Student: The target is a MORN repeat variant from Actinomycetes: MRVEYDEVETETDLRVTYQGELFTGEVVERSPQGQIIAVTTYFKGIEDGPSAEWYPSGERRAEGSARYGTAVGVHEEWHRNGNPANRVQFDDQGRMLNCQRWAEDGTPIESYVAQG

The starting design is a 75-residue minibinder: MSELEEMIRKFAEKLELEKRQVNELLKIVRRIEENPEAKRRIREILEEGLEALAKHYPKIVIYKIFKRILMGYLD

Computed backbone of the complex, before any changes:
């Protein structure tokens, strides 16, 4: 089930509801021009599953995933020109394991590897 | 709108956070802003820590760290 962001409520405990019920499905956010700029997946009101973002011009902006409201796996972001902007790897508890960042021209800016 | 909410909105604008991310942060802040310790800590992060974090981390990491700190005051 896919609904618009303006159709859902965010409760004080951050769970998302649609028509009074905990929402399961996708929530879509749009630009003023009607372009889809974000899609977020929920299970019983909590972010769970894939998410994606686009620039209003249509280029990919970000991709990631969550489990039970916690970011997991690899989160990637891109500059509008399509070059990588950053890449973050999360553990199962949402802690950053490493990250890499790049300027718009592809020049590395900063990288980090978490240590124990 | 409280001083803390205004600071959160400026933080969100600087990091180009999505509308849902901003809404989440504001919901948490409204729940904890009367806690003097939380208020002090949030102000400290936003005024003194943000530049240092932005130097080393992508926006998603900064957002998640900040959110986790805020949620710690919801106990």
């Amino acid at each position: 089930m896919r609904v618009e962001y303006d159709e859902v409520e965010t409760e004080t405990d951050l769970r998302v509801t649609y028509q009074g019920e905990l929402f399961t499905g996708e929530v879509v956010e749009r630009s003023p021009q009607g372009q889809i700029i974000a899609v977020t997946t929920y299970f019983k009101g909590i972010e769970d599953g894939p998410s994606a973002e686009w620039y209003p011009s249509g280029e990919r902006r970000a991709e990631g995933s969550a489990r039970y409201g916690t970011a997991v796996g690899v989160h990637e972001e891109w500059h509008r020109n399509g070059n990588p902007a950053n890449r973050v790897q999360f553990d199962d508890q949402g802690r950053m394991l490493n990250c890499q960042r790049w300027a718009e021209d592809g020049t590395p800016i900063e990288s980090y590897v978490a240590q124990g | 709108m409280s001083e803390l909410e205004e600071m959160i909105r400026k933080f969100a604008e600087k990091l180009e956070l999505e509308k849902r991310q901003v809404n989440e942060l504001l919901k948490i802040v409204r729940r904890i802003e009367e806690n003097p310790e939380a208020k002090r800590r949030i102000r400290e992060i936003l005024e003194e820590g943000l530049e240092a974090l932005a130097k080393h981390y992508p926006k998603i990491v900064i957002y998640k760290i900040f959110k986790r700190i805020l949620m710690g005051y919801l106990d």

Where do they meet?

Tutor: Mostly on the target's strands. The binder's second helix lies against target Tyr5, Thr10, Leu14 and Thr40, while the loop before it faces target Glu29, Glu53 and Arg61. The fourth helix and its preceding loop cover a largely hydrophobic patch around target Val88, Phe90 and Met96. All structures and binding outcomes here are predicted, not measured. Each step mutates the baseline, the best design so far, and is compared with it.

Student: Assess whether p.Leu53Lys damages binding to the target.

Tutor: It does; predicted binding suffers. Binder Leu53, in the third helix, has no steady target contact, yet the variant cannot be placed confidently. A charge here may disturb the binder's own packing. Leucine stays.

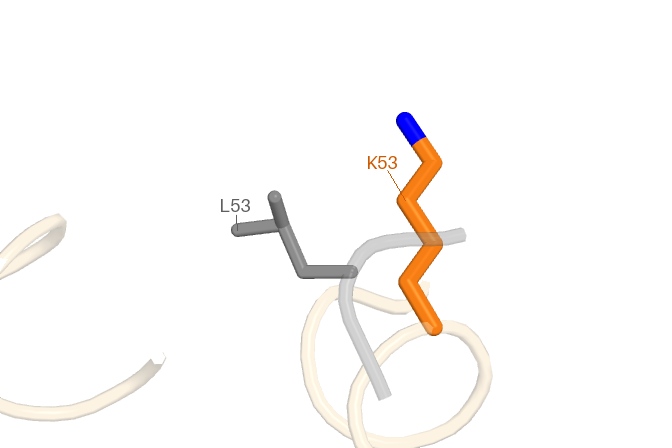
Binder p.Leu53Lys, old side chain gray and new orange, with no target residue (otherwise blue) near enough to draw. The close-ups each come from a single predicted structure, whose polar contacts are dashed; the text counts only contacts that most of the models share.

Student: Is p.Lys55Arg a gain or a loss?

Tutor: Seemingly neither; the prediction is a wash. Binder Lys55, also in the third helix, hydrogen-bonds through backbone to target Arg101, whereas arginine only grazes target Glu110. The positive charge is preserved, and the baseline stands.

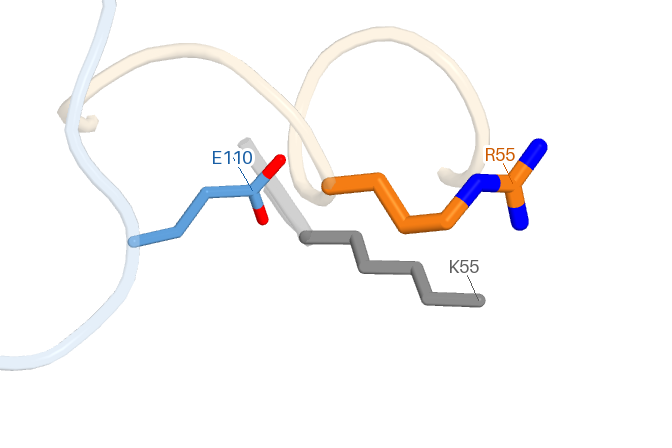
Binder p.Lys55Arg beside target Glu110.

Student: Does p.Ile28Val hurt binding?

Tutor: Yes, it hurts predicted binding. Binder Ile28, in the second helix, rests against target Leu14, and with valine no reliable complex emerges. Removing one carbon probably loosens that hydrophobic fit, so isoleucine stays.

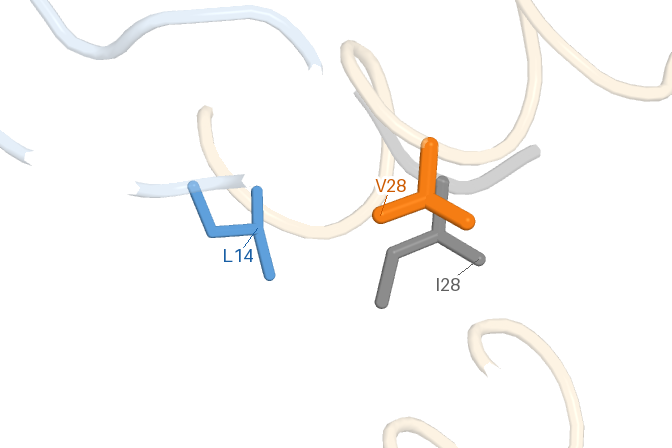
Binder p.Ile28Val beside target Leu14.

Student: Judge p.Glu18Ile with p.Tyr57Gly: does binding drop?

Tutor: Yes, it drops in the model. Both are loop positions: binder Glu18 lies against target Glu53, and binder Tyr57 against target Met96 and Tyr112. The variant's placement is uncertain. Glycine may cost packing and rigidity, but neither mutation can be blamed alone, and neither is kept.

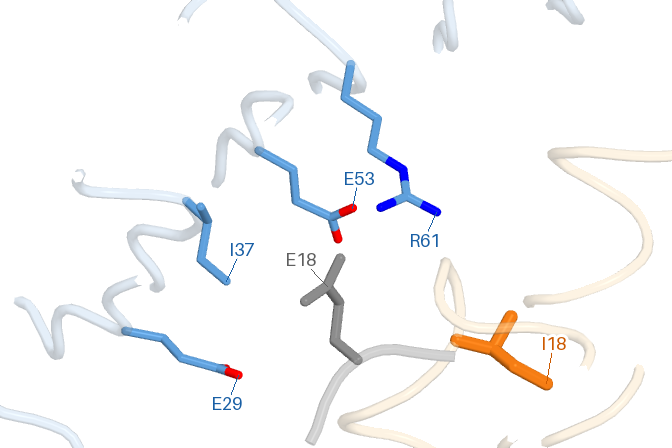
Binder p.Glu18Ile overlaid on the baseline pose, near target Glu29, Glu53 and Arg61.

Student: With p.His56Leu, would the complex be more or less stable?

Tutor: About equally stable, as computed. Binder His56, ending the third helix, skims target Cys99, Arg101 and Glu110. Leucine just as lightly brushes target Arg101, Glu110 and Tyr112, so it probably buries little surface. Binder Arg20 also loses its packing against target Thr40. Histidine stays.

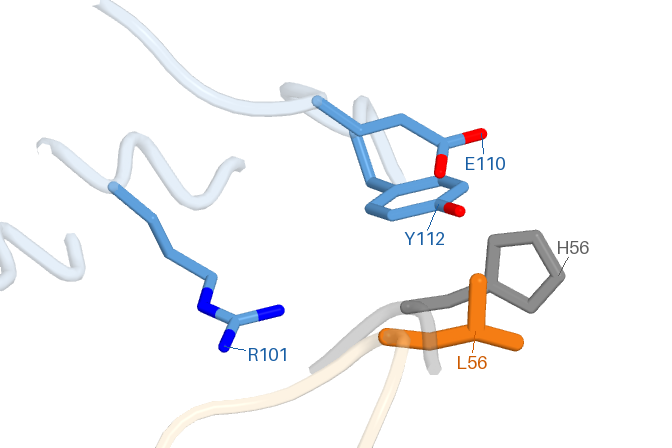
Binder p.His56Leu with target Arg101, Glu110 and Tyr112.

Student: Assess whether p.Glu18Ser with p.Arg20Glu damages binding.

Tutor: It does; modelled binding suffers, and no convincing arrangement remains. Binder Arg20, in the second helix, lies against target Tyr5, hydrogen-bonds to target Thr40 and forms a salt bridge with target Glu47. Glutamate could turn that attraction into repulsion, though the loop serine may contribute too. Both are discarded.

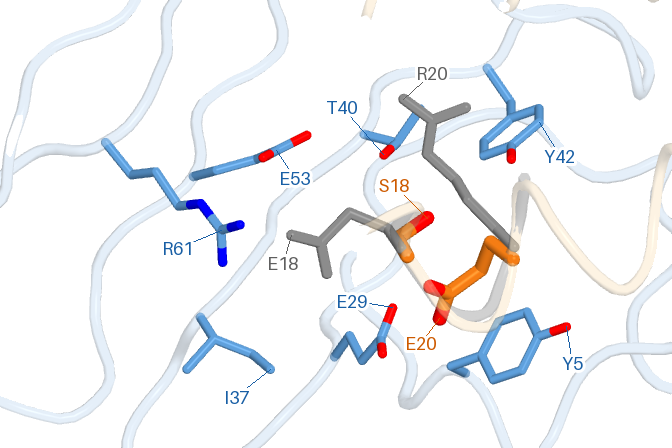
Binder p.Glu18Ser and p.Arg20Glu overlaid on the baseline pose, near target Tyr5, Thr40 and Glu53.

Student: Is p.Lys27Ile a gain or a loss, in your view?

Tutor: A predicted gain. Binder Lys27, in the second helix, touches target Thr10 and Leu14 and hydrogen-bonds to the former's backbone. Isoleucine gives up the bond but packs against both and adds target Thr12. A branched hydrophobe seems to suit this surface of leucine and threonine methyl groups. Elsewhere, binder Glu16 gains a backbone hydrogen bond to target Arg61, while binder Arg20 loses its bond to target Thr40. This becomes the baseline.

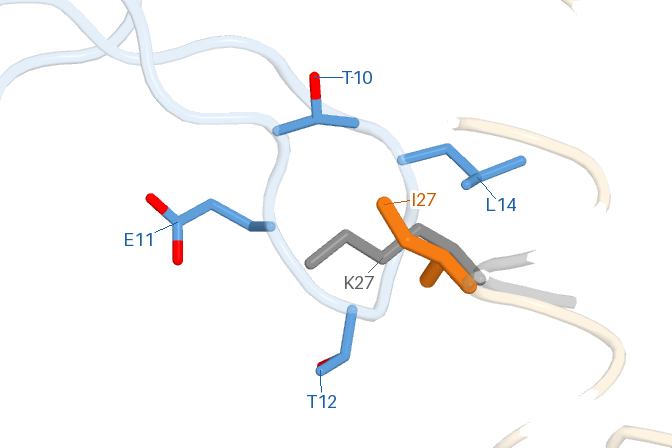
Binder p.Lys27Ile with target Thr10, Thr12 and Leu14.

Student: Does p.Lys64Val hurt binding?

Tutor: No, it is predicted to help. Binder Lys64, in the fourth helix, lies against target Ala71 and Phe90. Valine keeps only the phenylalanine, which binder Ile60 now reaches too. A compact, uncharged side chain plausibly lets the helix settle onto that ring. Binder Arg20 regains its bond to target Thr40, while target Arg61 loses the backbone bond with binder Glu16 and has the like-charged binder Lys59 nearby. Valine is carried forward.

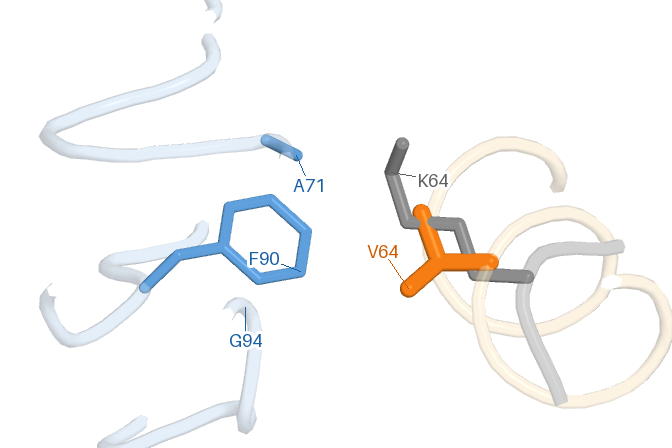
Binder p.Lys64Val with target Ala71, Phe90 and Gly94.

Student: Judge p.Arg31Ser: does binding drop?

Tutor: Yes, predicted binding drops. Binder Arg31 reaches from the second helix to hydrogen-bond with the backbone of target Thr12. The much shorter serine makes no lasting contact, although that need not be the whole cause. Arginine stays.

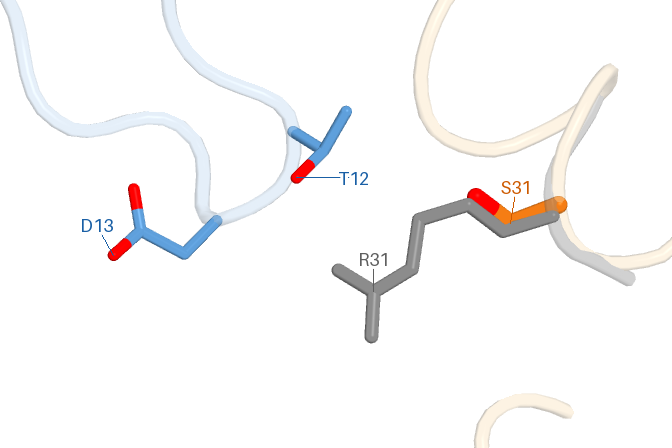
Binder p.Arg31Ser with target Thr12 and Asp13.

Student: If p.Lys55Asn went in, would the complex be more or less stable?

Tutor: About equally stable in the model. Both residues make the backbone hydrogen bond to target Arg101, suggesting that this side chain's length and charge matter little. The baseline is unchanged.

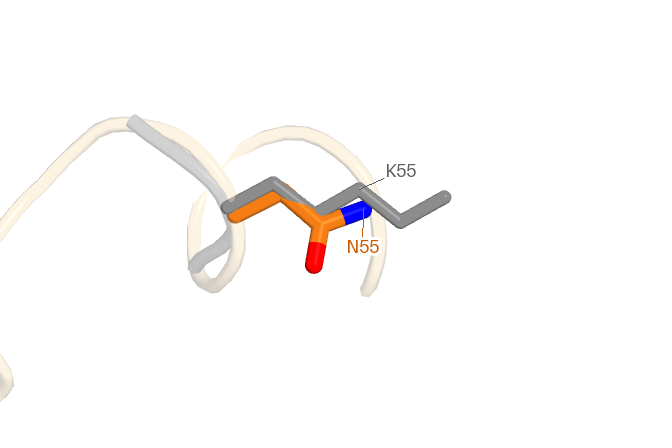
Binder p.Lys55Asn, with no target residue near enough to draw.

Student: Assess whether p.Asn23Leu damages binding.

Tutor: It does; computed binding suffers. Binder Asn23, in the second helix, hydrogen-bonds to target Thr10. Leucine still touches that threonine but has no amide to bond with, and packing apparently does not compensate. Asparagine stays.

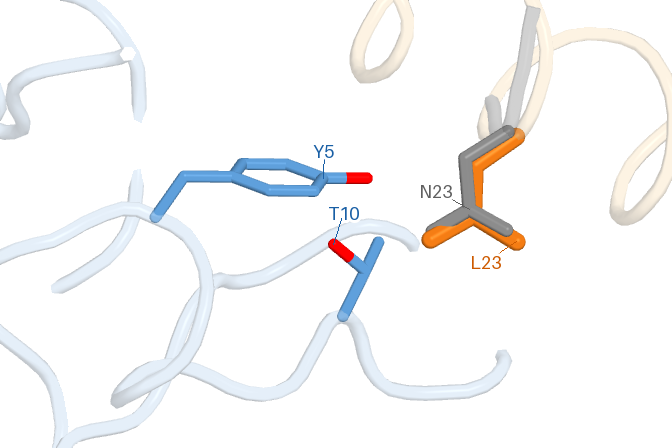
Binder p.Asn23Leu with target Tyr5 and Thr10.

Student: Would you call p.Val61Leu a gain or a loss?

Tutor: Neither, by prediction. Binder Val61, in the fourth helix, sits against target Val88 and Met96. Leucine adds target Phe90, but binder Tyr57 loses its contact with target Met96, so the changes may cancel. Valine stays.

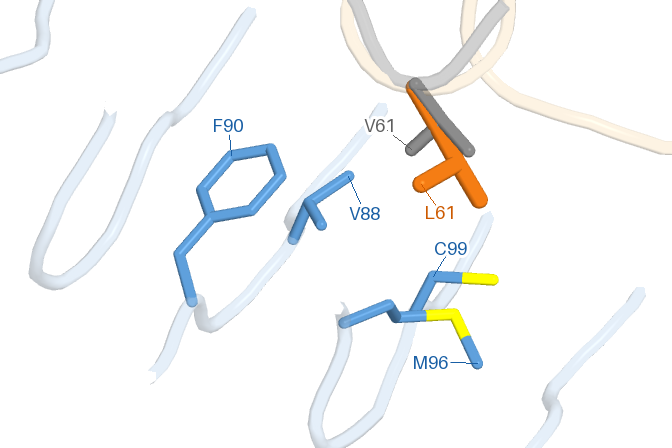
Binder p.Val61Leu with target Val88, Phe90 and Met96.

Student: Does p.Tyr57Asp hurt binding?

Tutor: No, predicted binding is essentially unchanged. The tyrosine covers target Met96 and Tyr112, while aspartate retains only the latter. The aromatic ring therefore looks dispensable, though the mutation is not adopted.

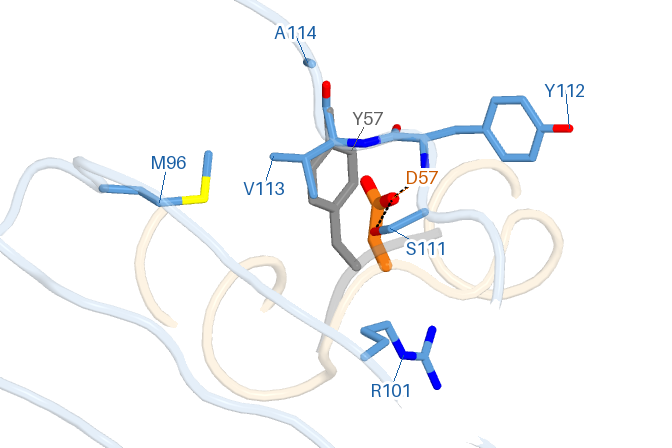
Binder p.Tyr57Asp with target Met96, Arg101 and Tyr112.

Student: Judge p.Arg20Glu with p.Asn23Asp: does binding drop?

Tutor: Yes, it drops sharply in the prediction, leaving no dependable placement. In the baseline, binder Arg20 pairs with target Glu47 and binder Asn23 bonds to target Thr10. New negative charges near an acidic surface probably repel it, but this step cannot divide the blame. Both are rejected.

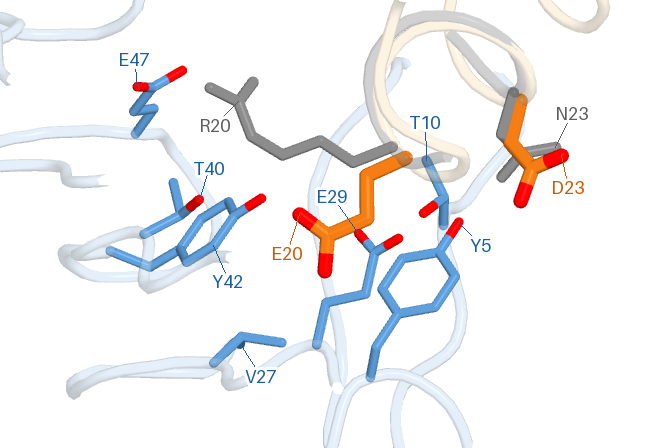
Binder p.Arg20Glu and p.Asn23Asp overlaid on the baseline pose, near target Tyr5, Thr10, Thr40 and Glu47.

Student: With p.Glu16Pro and p.Glu18Thr, would the complex be more or less stable?

Tutor: More stable, as modelled. In the loop, binder Pro16 packs against target Arg61, replacing a salt bridge. Binder Thr18 still touches target Glu53, without holding a negative charge beside it and target Glu29. Less repulsion and a stiffer loop are both plausible, but their shares are unknown. Binder Arg20 adds a backbone hydrogen bond to target Glu29, and binder Arg31 packs against target Thr12. Binder Lys59 no longer crowds target Arg61, and binder Met71 leaves target Leu14. Both mutations enter the baseline.

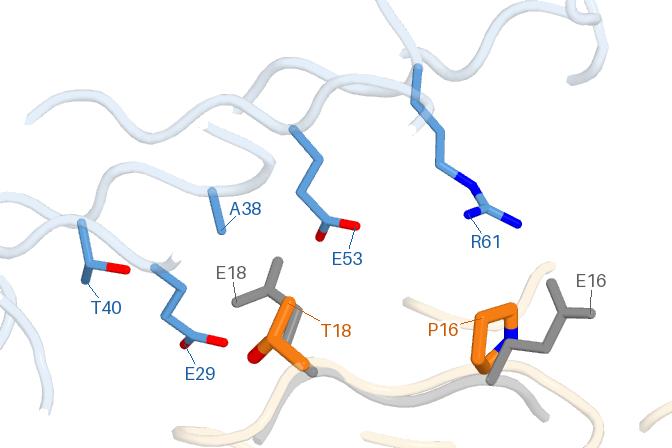
Binder p.Glu16Pro and p.Glu18Thr with target Glu29, Glu53 and Arg61.

Student: Assess whether p.Arg31Pro damages binding.

Tutor: It doesn't; predicted binding is stable. Proline gives up the arginine's packing and hydrogen bond with target Thr12, so these are not essential in this baseline. The contacts don't explain why serine fares worse in the earlier one. Arginine is retained.

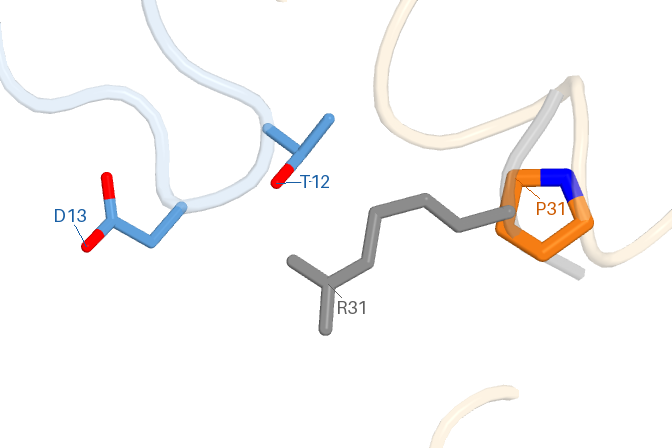
Binder p.Arg31Pro with target Thr12 and Asp13.

Student: Is p.Thr18Ala a gain or a loss?

Tutor: Seemingly a wash in the model. Threonine rests against target Glu53, while alanine only brushes it and target Glu29, and binder Lys59 again nears target Arg61. Threonine's packing appears to add little, and avoiding negative charge may matter more. The baseline stands.

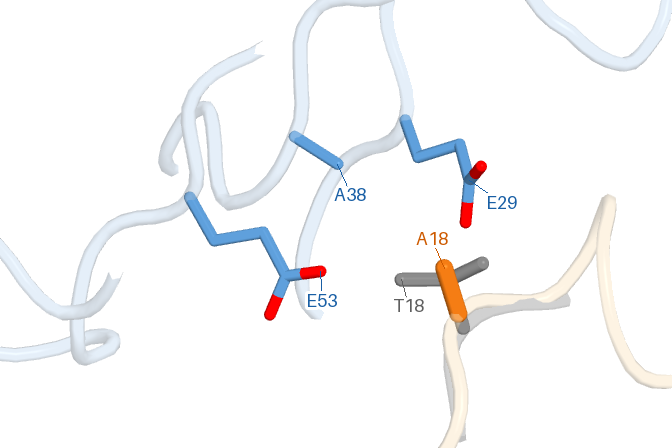
Binder p.Thr18Ala with target Glu29, Ala38 and Glu53.

Student: Does p.Tyr57Met with p.Pro58Gly hurt binding?

Tutor: Yes, it hurts computed binding. Binder Pro58 nestles among target Asn86, Val88, Cys99 and Arg101, whereas glycine merely skims that area. Methionine loses the tyrosine's hold on target Met96 and hardly reaches target Arg101. Binder Arg68 also loses its hydrogen bond to the backbone of target Gln93, and new contacts from binder Leu15, Thr18 and Arg20 do not compensate. Since position 57 tolerates aspartate, losing proline is the likelier cause, though it is not tested alone. Neither mutation is kept.

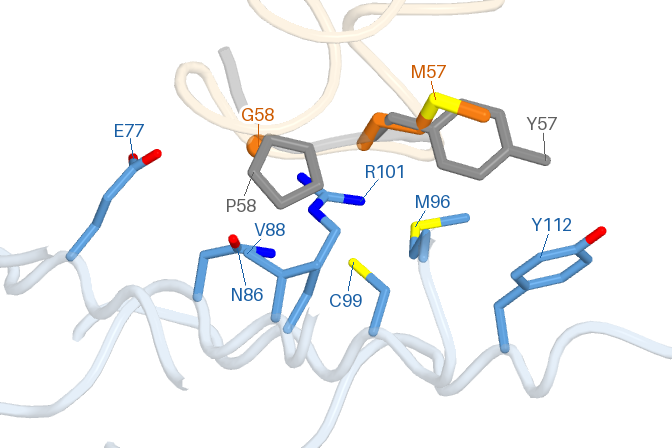
Binder p.Tyr57Met and p.Pro58Gly with target Asn86, Val88, Met96 and Arg101.

Student: Judge p.Glu24Asn: does binding drop?

Tutor: No, it is expected to hold steady. Binder Glu24, in the second helix, lies against target Leu14. Asparagine keeps that contact and hydrogen-bonds to target Glu47, against which binder Arg20 now packs as well. The new bond may simply replace one with water. Glutamate stays.

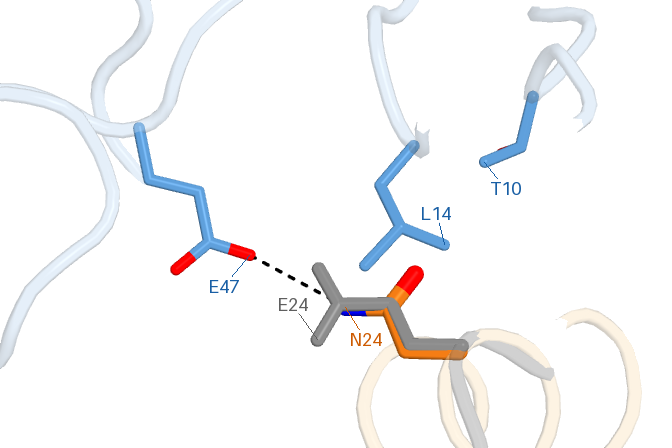
Binder p.Glu24Asn with target Thr10, Leu14 and Glu47.

Student: Which design is best overall?

Tutor: The one carrying p.Glu16Pro, p.Glu18Thr, p.Lys27Ile and p.Lys64Val. It has a confidently modelled interface and is predicted to bind far better than the start: MSELEEMIRKFAEKLPLTKRQVNELLIIVRRIEENPEAKRRIREILEEGLEALAKHYPKIVIYVIFKRILMGYLD

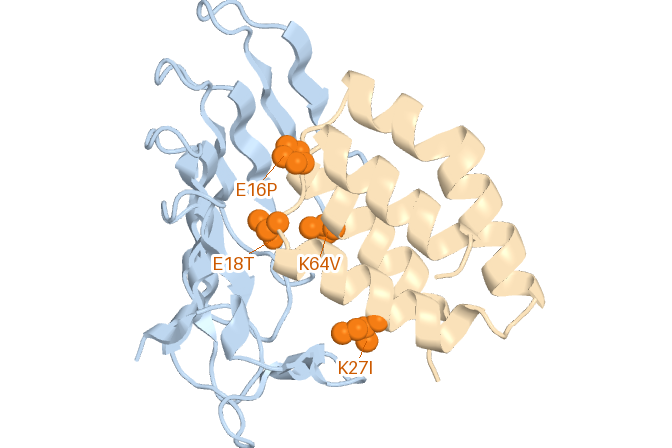
The whole final complex, target pale blue and binder pale orange, with side chains that differ from the start as orange spheres.

Student: What does this target want from a binder?

Tutor: The predictions favor hydrophobic packing on two patches. Binder Ile27 and Ile28 cover target Leu14, while binder Pro58, Ile60, Val61 and Val64 cover the surface around target Val88 and Phe90. Branched hydrophobes outdo lysine at binder positions 27 and 64.

On the polar side, they favor binder Arg20 facing target Glu47, a hydrogen-bonding Asn23 on the same helix, and a binder loop combining Pro16 with a small neutral residue at 18. Binder positions 24, 55, 56 and 57 tolerate the single mutations tried, 61 accepts leucine, and 31 gives mixed results.

They argue against acidic residues around binder position 20, leucine at 23, shortening Ile28, lysine in place of Leu53 and, less certainly, glycine in the loop at 57 or 58.